# Nanobody variants against a dinitrogenase iron-molybdenum cofactor biosynthesis domain-containing protein

The target is a bacterial dinitrogenase iron-molybdenum cofactor biosynthesis domain-containing protein: MKIAVTAREQDLNSVIDPRFGRCFYFILVDLKTNETEIIDNMGEDVSGGAGIQAAQKLVKKDVEAVITGNVGPNAMEILQAAGIKVYQAVDSNVKENITKFQAGELNLITTPNANKKAGLKSWWK

The starting nanobody, numbered sequentially along its chain, is: QLQLVESGGGLVQAGGSMRLSCAASRNFEFLIVGWHRQAPGKQRELVAKILIKAITYADSVKGRFTISRDNTKNTVYLQMNSLKVEDTAVYYCAARDFLLGQMYWGQGTQVTVSS

Computed backbone of the complex, before any changes:
């Protein structure tokens, strides 16, 4: 199982970055092997699309869950469409959040919890 | 620009099957892609859509129609089984880009189901 955690630094002792789309790093952890991979996200401060582009990165990496703070509606739609579950990080470091995830102690987020502009979904209906 | 070209329509007897294809002019992996239809004198309605792994069907086609796609061919398919006369319509391929907010339509393919 590969999971992602939004982080301010590149190691497991990092504090959580609460922002999904504009986080500094994604720390990917394969829970079977304990191997880690770092995705640098700091250069993705582009107009309006950061959450969408961040979600697409996780889809391409076959991530199954993400631990983060705030997710916008468009990013959430992509994550859910990919079957990527979103969990609310607690105020601790990345390592502790992974431990709590494995213990089933983190809350699932099923609705967007970041401020956003009107979504584009209305045209599809 | 994204171009969508439908194929596979035609005449079929009720109870029969037909498969529609829609070729896209570029990669559509992260677009919402799907099929709408319009019967004479009616409003265009959603038939099926797919985004990544998430699929939605209109209630009228659930269990009879299957949407799928092949990202290596940039093609989306609609397999239509157990066809009914009321499935007679022009079927349109559609796609929507989240980043650009653009909605793209094919020119449509006629499906006629005879009793």
């Amino acid at each position: 199982m590969k999971i992602a955690v939004t982080a301010r630094e590149q190691d497991l002792n990092s504090v959580i970055d609460p922002r999904f789309g504009r986080c500094f790093y994604f720390i990917l952890v394969d829970l079977k092997t304990n191997e880690t991979e770092i995705i640098d996200n700091m250069g993705e401060d582009v107009s309006g699309g950061a959450g969408i582009q961040a979600a697409q990165k996780l889809v391409k990496k076959d991530v199954e869950a993400v631990i983060t703070g705030n997710v916008g509606p468009n990013a959430m739609e992509i994550l859910q469409a990919a079957g990527i579950k979103v969990y609310q990080a607690v105020d601790s470091n990345v390592k502790e959040n992974i431990t709590k995830f494995q213990a089933g102690e983190l809350n699932l987020i099923t609705t967007p919890n970041a401020n956003k502009k009107a979504g584009l979904k209305s045209w599809w209906k | 620009q994204l171009q969508l070209v439908e194929s596979g329509g035609g005449l079929v007897q009720a109870g029969g099957s037909m498969r529609l294809s829609c070729a896209a002019s570029r990669n559509f992996e992260f677009l919402i892609v799907g099929w709408h239809r319009q019967a004479p004198g009616k409003q265009r309605e959603l038939v099926a859509k797919i985004l990544i792994k998430a699929i939605t069907y209109a209630d009228s086609v659930k269990g009879r129609f299957t949407i799928s796609r092949d990202n290596t061919k940039n093609t989306v398919y609609l397999q239509m089984n157990s066809l009914k006369v009321e499935d007679t319509a022009v079927y349109y391929c559609a796609a929507r880009d989240f980043l650009l907010g653009q909605m793209y339509w094919g020119q449509g393919t006629q499906v006629t189901v005879s009793s």

Every structure and binding outcome here is a computed prediction, not a measurement.

## Leucine at 30, valine at 54

Would a variant with leucine in place of the binder's Phe30 and valine in place of its Ala54 bind better or worse than the start? Far worse, by prediction. In CDR1, Phe30 rests against target Gln56, Val59 and Lys60, while Ala54 in CDR2 shares a backbone hydrogen bond with target Ala81. The variant cannot be placed reliably, and the two effects cannot be separated. The start remains the working design.

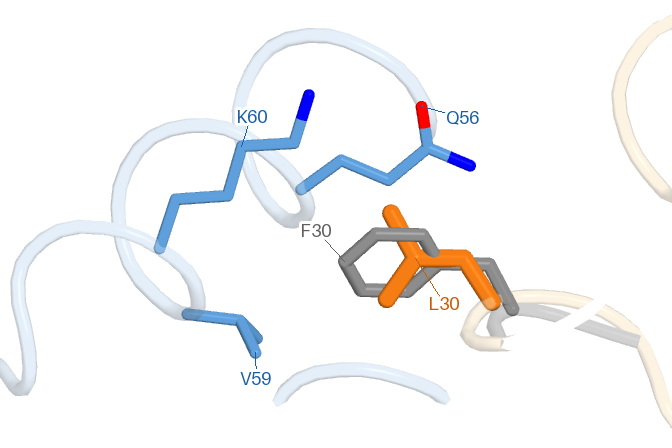
Leucine (orange) in place of Phe30 (gray), with target Gln56, Val59 and Lys60 (blue). Dashes in these pictures mark polar contacts in a single prediction; the discussion ignores those that don't recur across predictions.

## Leucine at 52

With leucine in place of the binder's Ile52, how does binding compare? It is predicted to be comparable. In CDR2, isoleucine touches target Val59, Ile78, Ala81 and Ala82, a nonpolar helical patch. Leucine reaches only the alanines, apparently at little cost, and is not kept.

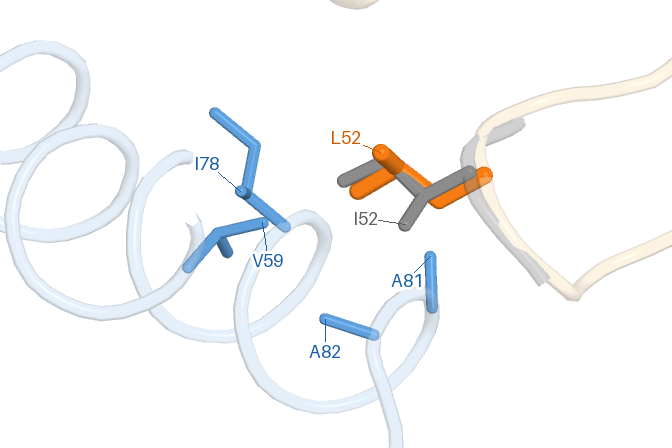
Leucine in place of Ile52, with target Val59, Ile78, Ala81 and Ala82.

## Methionine at 30, valine at 95

Do methionine in place of Phe30 and valine in place of Ala95 make the binder less effective? No, about equally effective in the model. Methionine, long and nonpolar, keeps phenylalanine's partners, and position 95 in CDR3 hardly meets the target either way. Binder Leu51, Phe98 and Leu99 gain contacts while Met103 leaves target Trp124. The working design stands.

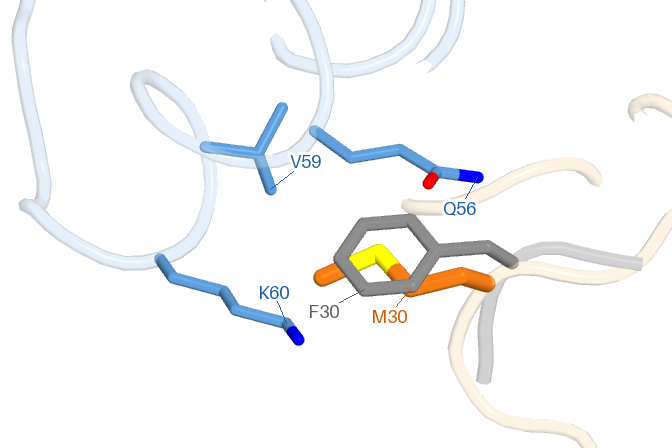
Methionine in place of Phe30, beside target Gln56, Val59 and Lys60.

## Phenylalanine at 52

Is binding better with phenylalanine in place of the binder's Ile52, or not? It is not: the prediction is far worse. No dependable complex emerges, so we can only infer that a rigid ring suits the patch around target Ala81 poorly. Isoleucine stays.

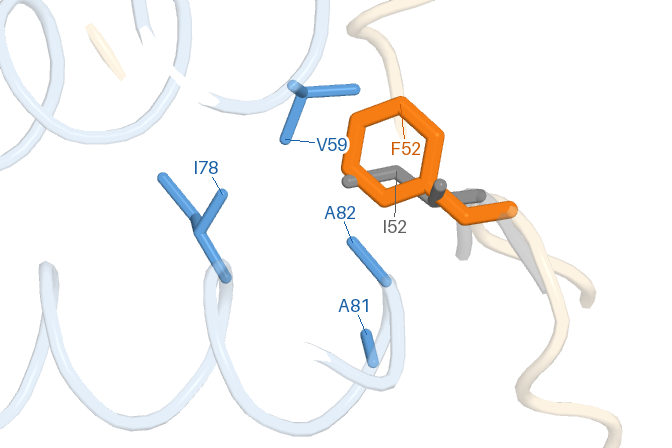
Phenylalanine in place of Ile52, with target Val59, Ile78, Ala81 and Ala82.

## Valine at 52, isoleucine at 53

Is there any penalty for valine in place of the binder's Ile52 and isoleucine in place of Lys53? Yes, a large predicted one, and both are dropped. Valine shortens a nonpolar contact residue, and isoleucine adds branching where the CDR2 backbone hydrogen-bonds to target Ala81. Either could matter, but the variant's position is too uncertain to tell.

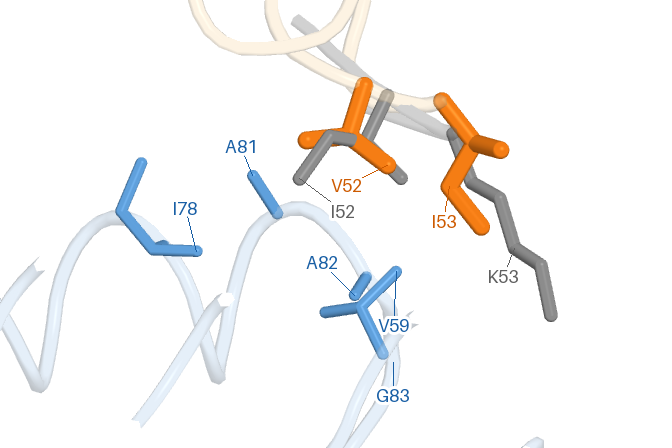
Valine and isoleucine in place of Ile52 and Lys53, near target Val59, Ile78, Ala81 and Ala82.

## Tyrosine at 96

Would tyrosine in place of Arg96 give better or worse binding? Better, the model says. This CDR3 arginine lies against target loop residues Leu120 and Trp123 and hydrogen-bonds to the backbone of Lys121. Tyrosine instead leans on target Lys121 and Trp124, while binder Ile32, Leu51 and Phe98 pick up contacts. An aromatic ring may suit this tryptophan-rich loop better than a positive charge does. This becomes the working design.

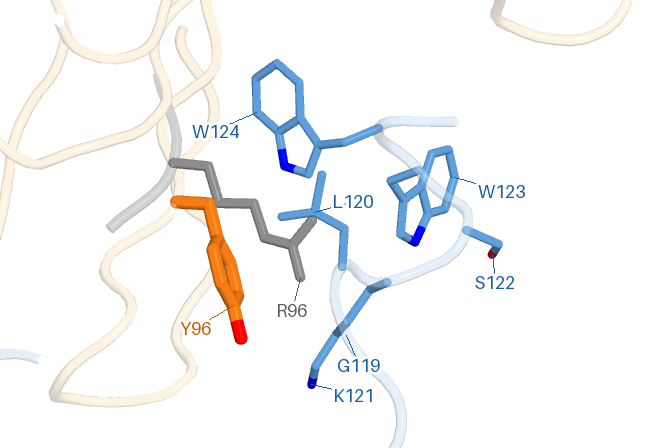
Tyrosine in place of Arg96, along target Gly119 to Trp124.

## Tyrosine at 30, proline at 54

How does the binder fare with tyrosine in place of Phe30 and proline in place of Ala54? It is expected to bind far worse, so neither is kept. Tyrosine adds a hydroxyl to the ring facing target Val59, and proline constrains the backbone beside target Ala81. Without a trustworthy complex, both remain only possible causes.

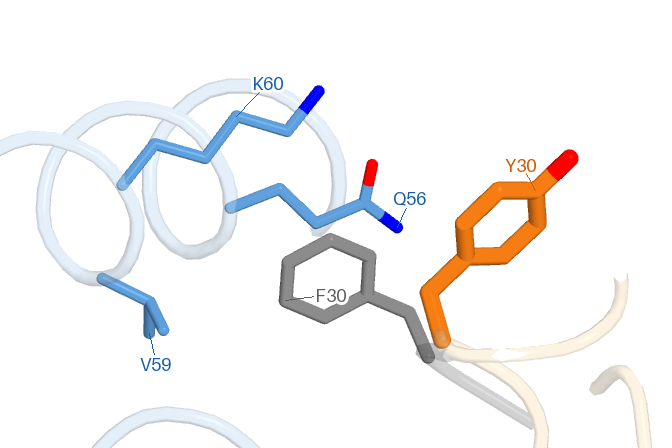
Tyrosine in place of Phe30, overlaid on the earlier design's pose, with target Gln56, Val59 and Lys60.

## Phenylalanine at 31, leucine at 52

Do phenylalanine in place of Leu31 and leucine in place of Ile52 make the binder less effective? No, more effective by prediction, and both carry forward. Position 31 in CDR1 makes no lasting target contact before or after. Leucine keeps target Ile78, Ala81 and Ala82 and adds Val59, which isoleucine misses in the Tyr96 design. Since leucine alone is neutral in the starting design, the gain could reflect its new context or an indirect effect of Phe31.

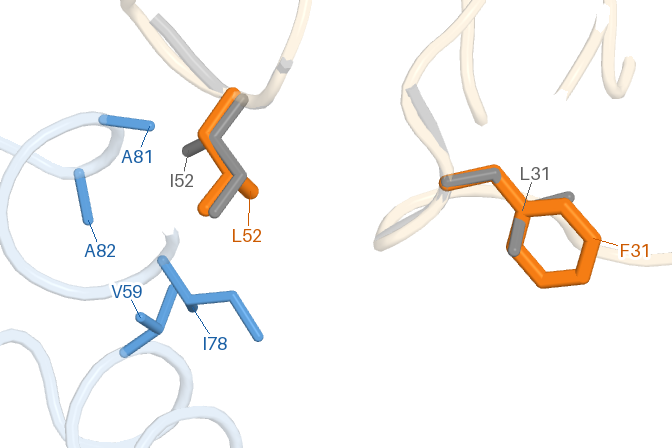
Phenylalanine and leucine in place of Leu31 and Ile52, with target Val59, Ile78, Ala81 and Ala82.

## Tryptophan at 32 and 96

Is binding better with tryptophan in place of both Ile32 and Tyr96? Better, yes, as computed. In CDR1, Trp32 keeps target Trp124 and trades Leu120 for Glu77, which it both touches and hydrogen-bonds, something isoleucine's side chain cannot do. Trp96 holds target Leu120 and Trp123, tyrosine's partners by now, but gives up Trp124, and binder Leu99 loses target Gln53. The broad rings may cover this surface better, though neither earns sole credit. Both join the working design.

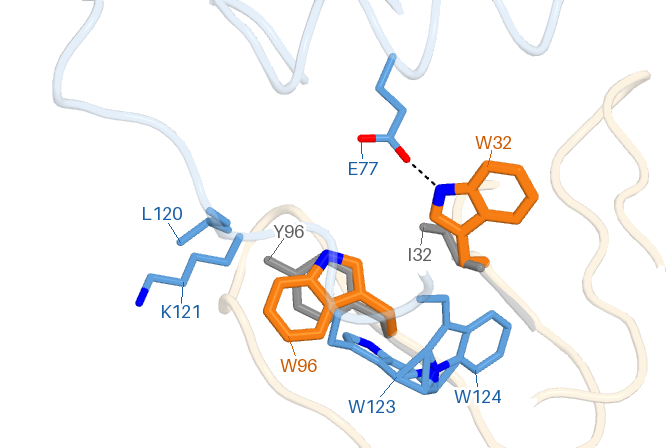
Tryptophan in place of Ile32 and Tyr96, with target Glu77, Leu120, Lys121, Trp123 and Trp124.

## Leucine at 30, isoleucine at 52

Is there a cost to leucine in place of Phe30 with isoleucine in place of Leu52? Yes, a heavy predicted cost, and neither stays. Leu30 abandons target Gln56, Val59 and Lys60 for Ile78, while the new isoleucine keeps its position's partners and also reaches Ile78. Binder Trp96 gains contact, and His36 and Phe98 lose some. Position 30 looks the likelier cause, but it is not isolated here.

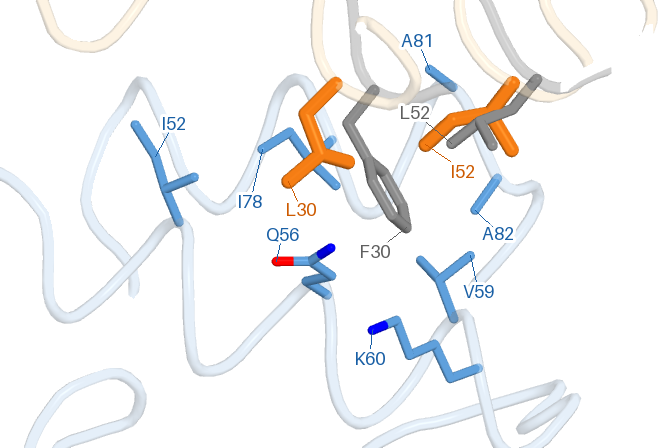
Leucine and isoleucine in place of Phe30 and Leu52, near target Gln56, Val59, Lys60 and Ile78.

## Aspartate at 30, isoleucine at 52

Would aspartate in place of Phe30, with isoleucine in place of Leu52, bind better or worse? The prediction is far worse, and the working design holds. No reliable arrangement is found. A short, charged side chain probably cannot replace the ring's packing, even with target Lys60 nearby.

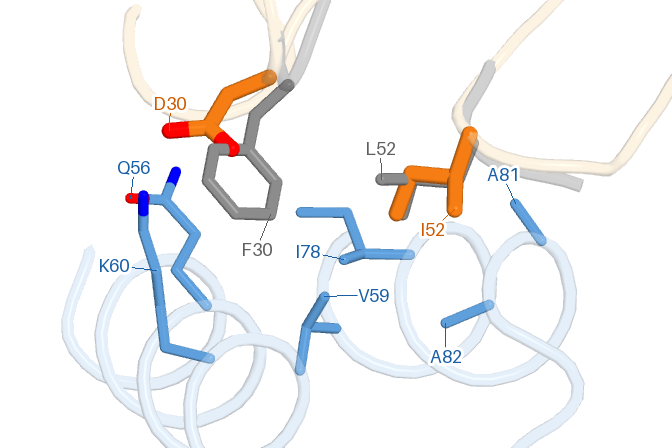
Aspartate and isoleucine in place of Phe30 and Leu52, overlaid on the earlier design's pose, near target Gln56, Val59, Lys60 and Ala81.

## Tryptophan at 30, aspartate at 53

With tryptophan in place of Phe30 and aspartate in place of Lys53, how does binding compare? It is far worse in the model, so both are discarded. Trp30 keeps the old partners and adds target Ile78. Asp53 retains the backbone bond to target Ala81 but loses Ala82. Binder Leu52 also leaves target Val59, and Leu99 leaves the target's Ile52. The bigger ring may displace its neighbours, or the charge reversal may hurt.

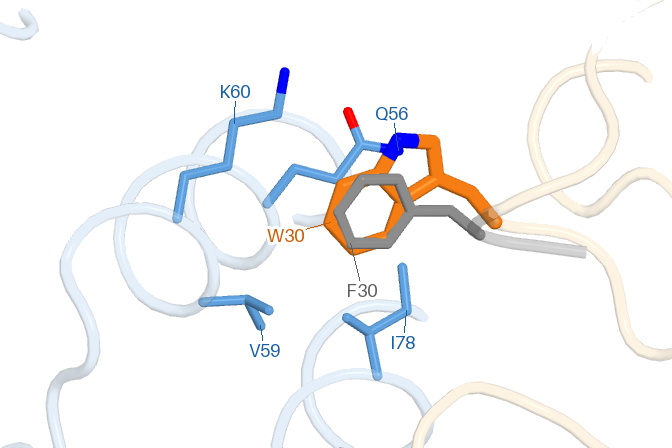
Tryptophan in place of Phe30, with target Gln56, Val59, Lys60 and Ile78.

## Tyrosine at 30, isoleucine at 52

Do tyrosine in place of Phe30 and isoleucine in place of Leu52 weaken the binder? Yes, greatly, by prediction. Both positions lose target Val59, Tyr30 also loses Lys60, and binder His36 parts from target Trp123. The hydroxyl may be hard to accommodate against this helix. Neither substitution is kept.

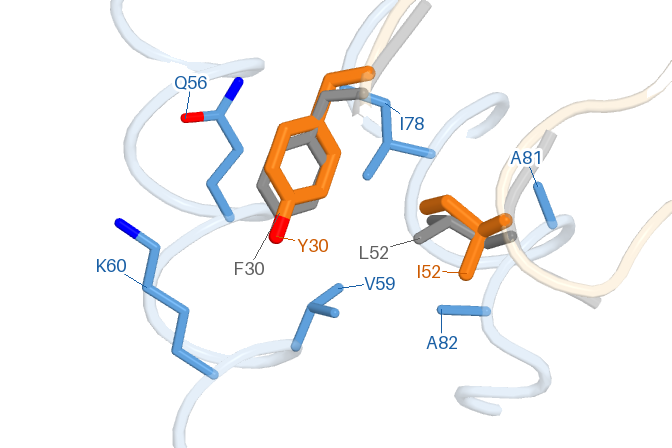
Tyrosine and isoleucine in place of Phe30 and Leu52, near target Gln56, Val59, Lys60 and Ala81.

## Glutamine at 98

Is binding better with glutamine in place of Phe98, or not? No, it is computed to be worse. This CDR3 ring lies across target Ile52, Asn74, Glu77 and Ile78. Glutamine hydrogen-bonds to Asn74 and Glu77 but no longer packs against Glu77 or Ile78. Bonds that compete with water seem not to repay the lost packing, and Phe98 stays.

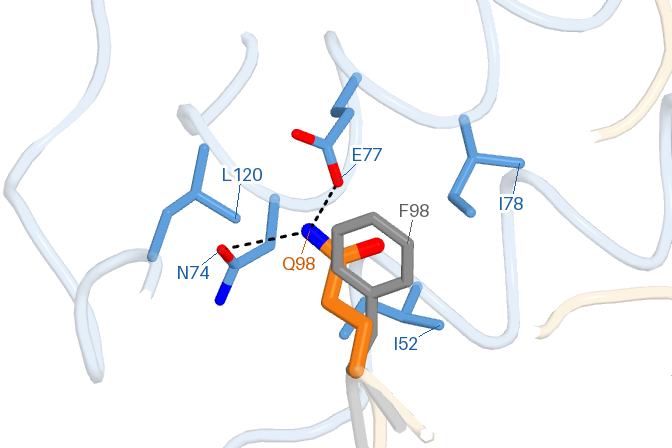
Glutamine in place of Phe98, with target Ile52, Asn74, Glu77 and Ile78.

## Glycine at 94, tyrosine at 98

Is there a penalty for glycine in place of Ala94 and tyrosine in place of Phe98? Yes, a penalty is predicted, and neither goes forward. Tyrosine preserves the ring's contacts and adds a hydrogen bond to target Glu77. Glycine, at the base of CDR3, loses target Trp124 and only grazes Trp123. The missing methyl group is a plausible cause, though tyrosine may contribute.

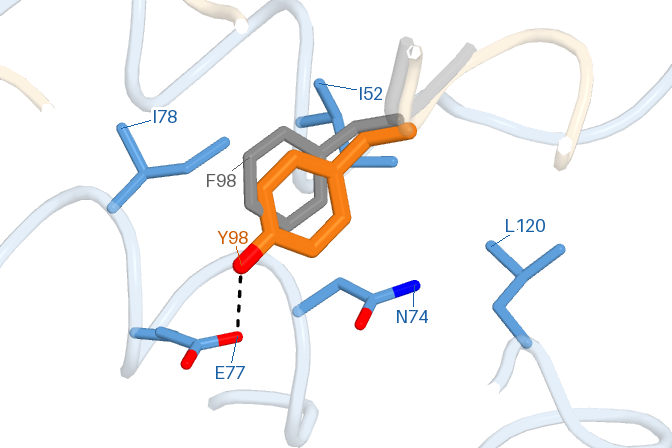
Tyrosine in place of Phe98, with target Ile52, Asn74, Glu77 and Ile78.

## Leucine at 30

Would leucine in place of Phe30, on its own, bind better or worse? Far worse, according to the model. Leucine keeps target Gln56 but loses Val59 and Lys60, and binder His36 loses target Trp123. Here position 30 is isolated, and leucine apparently lacks the reach that phenylalanine and methionine share. Phe30 remains.

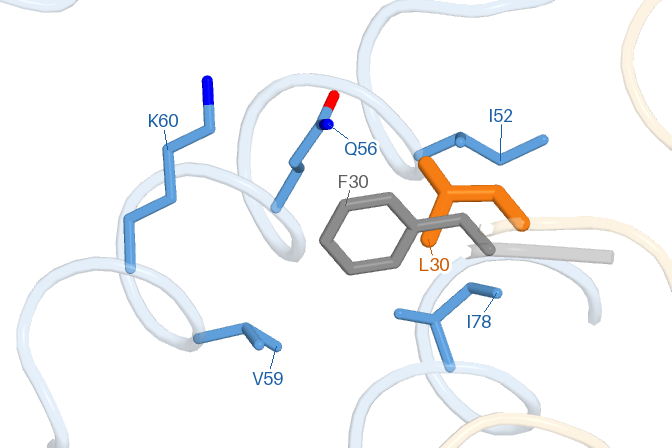
Leucine in place of Phe30, with target Ile52, Gln56, Val59, Lys60 and Ile78.

## Phenylalanine in place of Leu52

With phenylalanine in place of Leu52, how does the binder compare with the working design? It is expected to bind worse. The ring keeps target Val59, Ala81 and Ala82 and adds Ile78, but binder Lys53 loses target Ala82 and His36 loses target Trp123. The extra bulk may be accommodated at other residues' expense, and leucine stays.

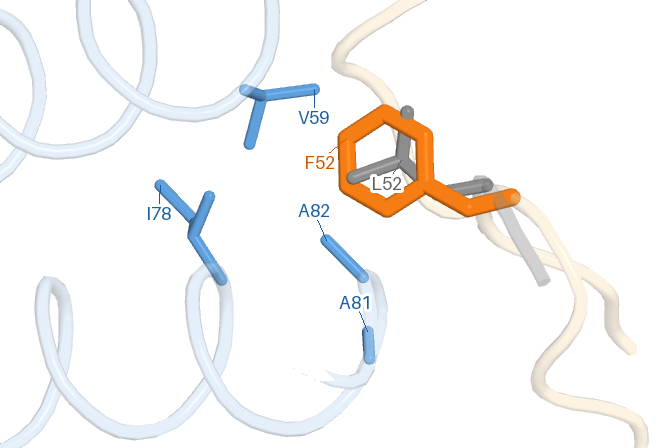
Phenylalanine in place of Leu52, with target Val59, Ile78, Ala81 and Ala82.

## What this target wants

The best design carries Phe31, Trp32, Leu52 and Trp96 and is predicted to bind far better than the start: QLQLVESGGGLVQAGGSMRLSCAASRNFEFFWVGWHRQAPGKQRELVAKILLKAITYADSVKGRFTISRDNTKNTVYLQMNSLKVEDTAVYYCAAWDFLLGQMYWGQGTQVTVSS

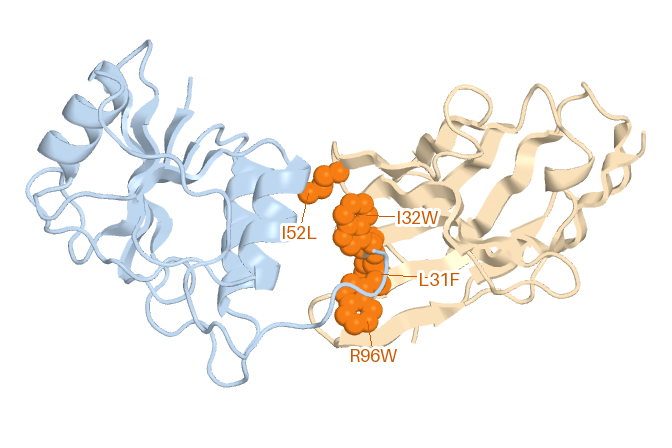
The final complex, with the target pale blue, the binder pale orange and side chains that differ from the start as orange spheres.

Against the target's helices, the predictions favor well-sized nonpolar side chains: Phe30 across Gln56, Val59 and Lys60, Leu52 on Val59, Ala81 and Ala82, and Phe98 over Glu77 and Ile78. Methionine at 30 and isoleucine at 52 serve comparably in the starting background. The binder's backbone at 53 and 54 hydrogen-bonds to target Ala81.

At the target's loop, they favor aromatic rings, with Trp96 on Leu120 and Trp123 and Trp32 bridging Trp124 and Glu77. Binder His36, Leu46, Lys49, Ala94 and Met103 also surround target Trp124.

They disfavor leucine at 30, phenylalanine at 52 and glutamine at 98. Aspartate, tyrosine or tryptophan at 30, glycine at 94, and the substitutions tried at 53 and 54 also deserve caution, though each appears only alongside another change. An added contact or hydrogen bond is no assurance of better predicted binding when packing is lost elsewhere.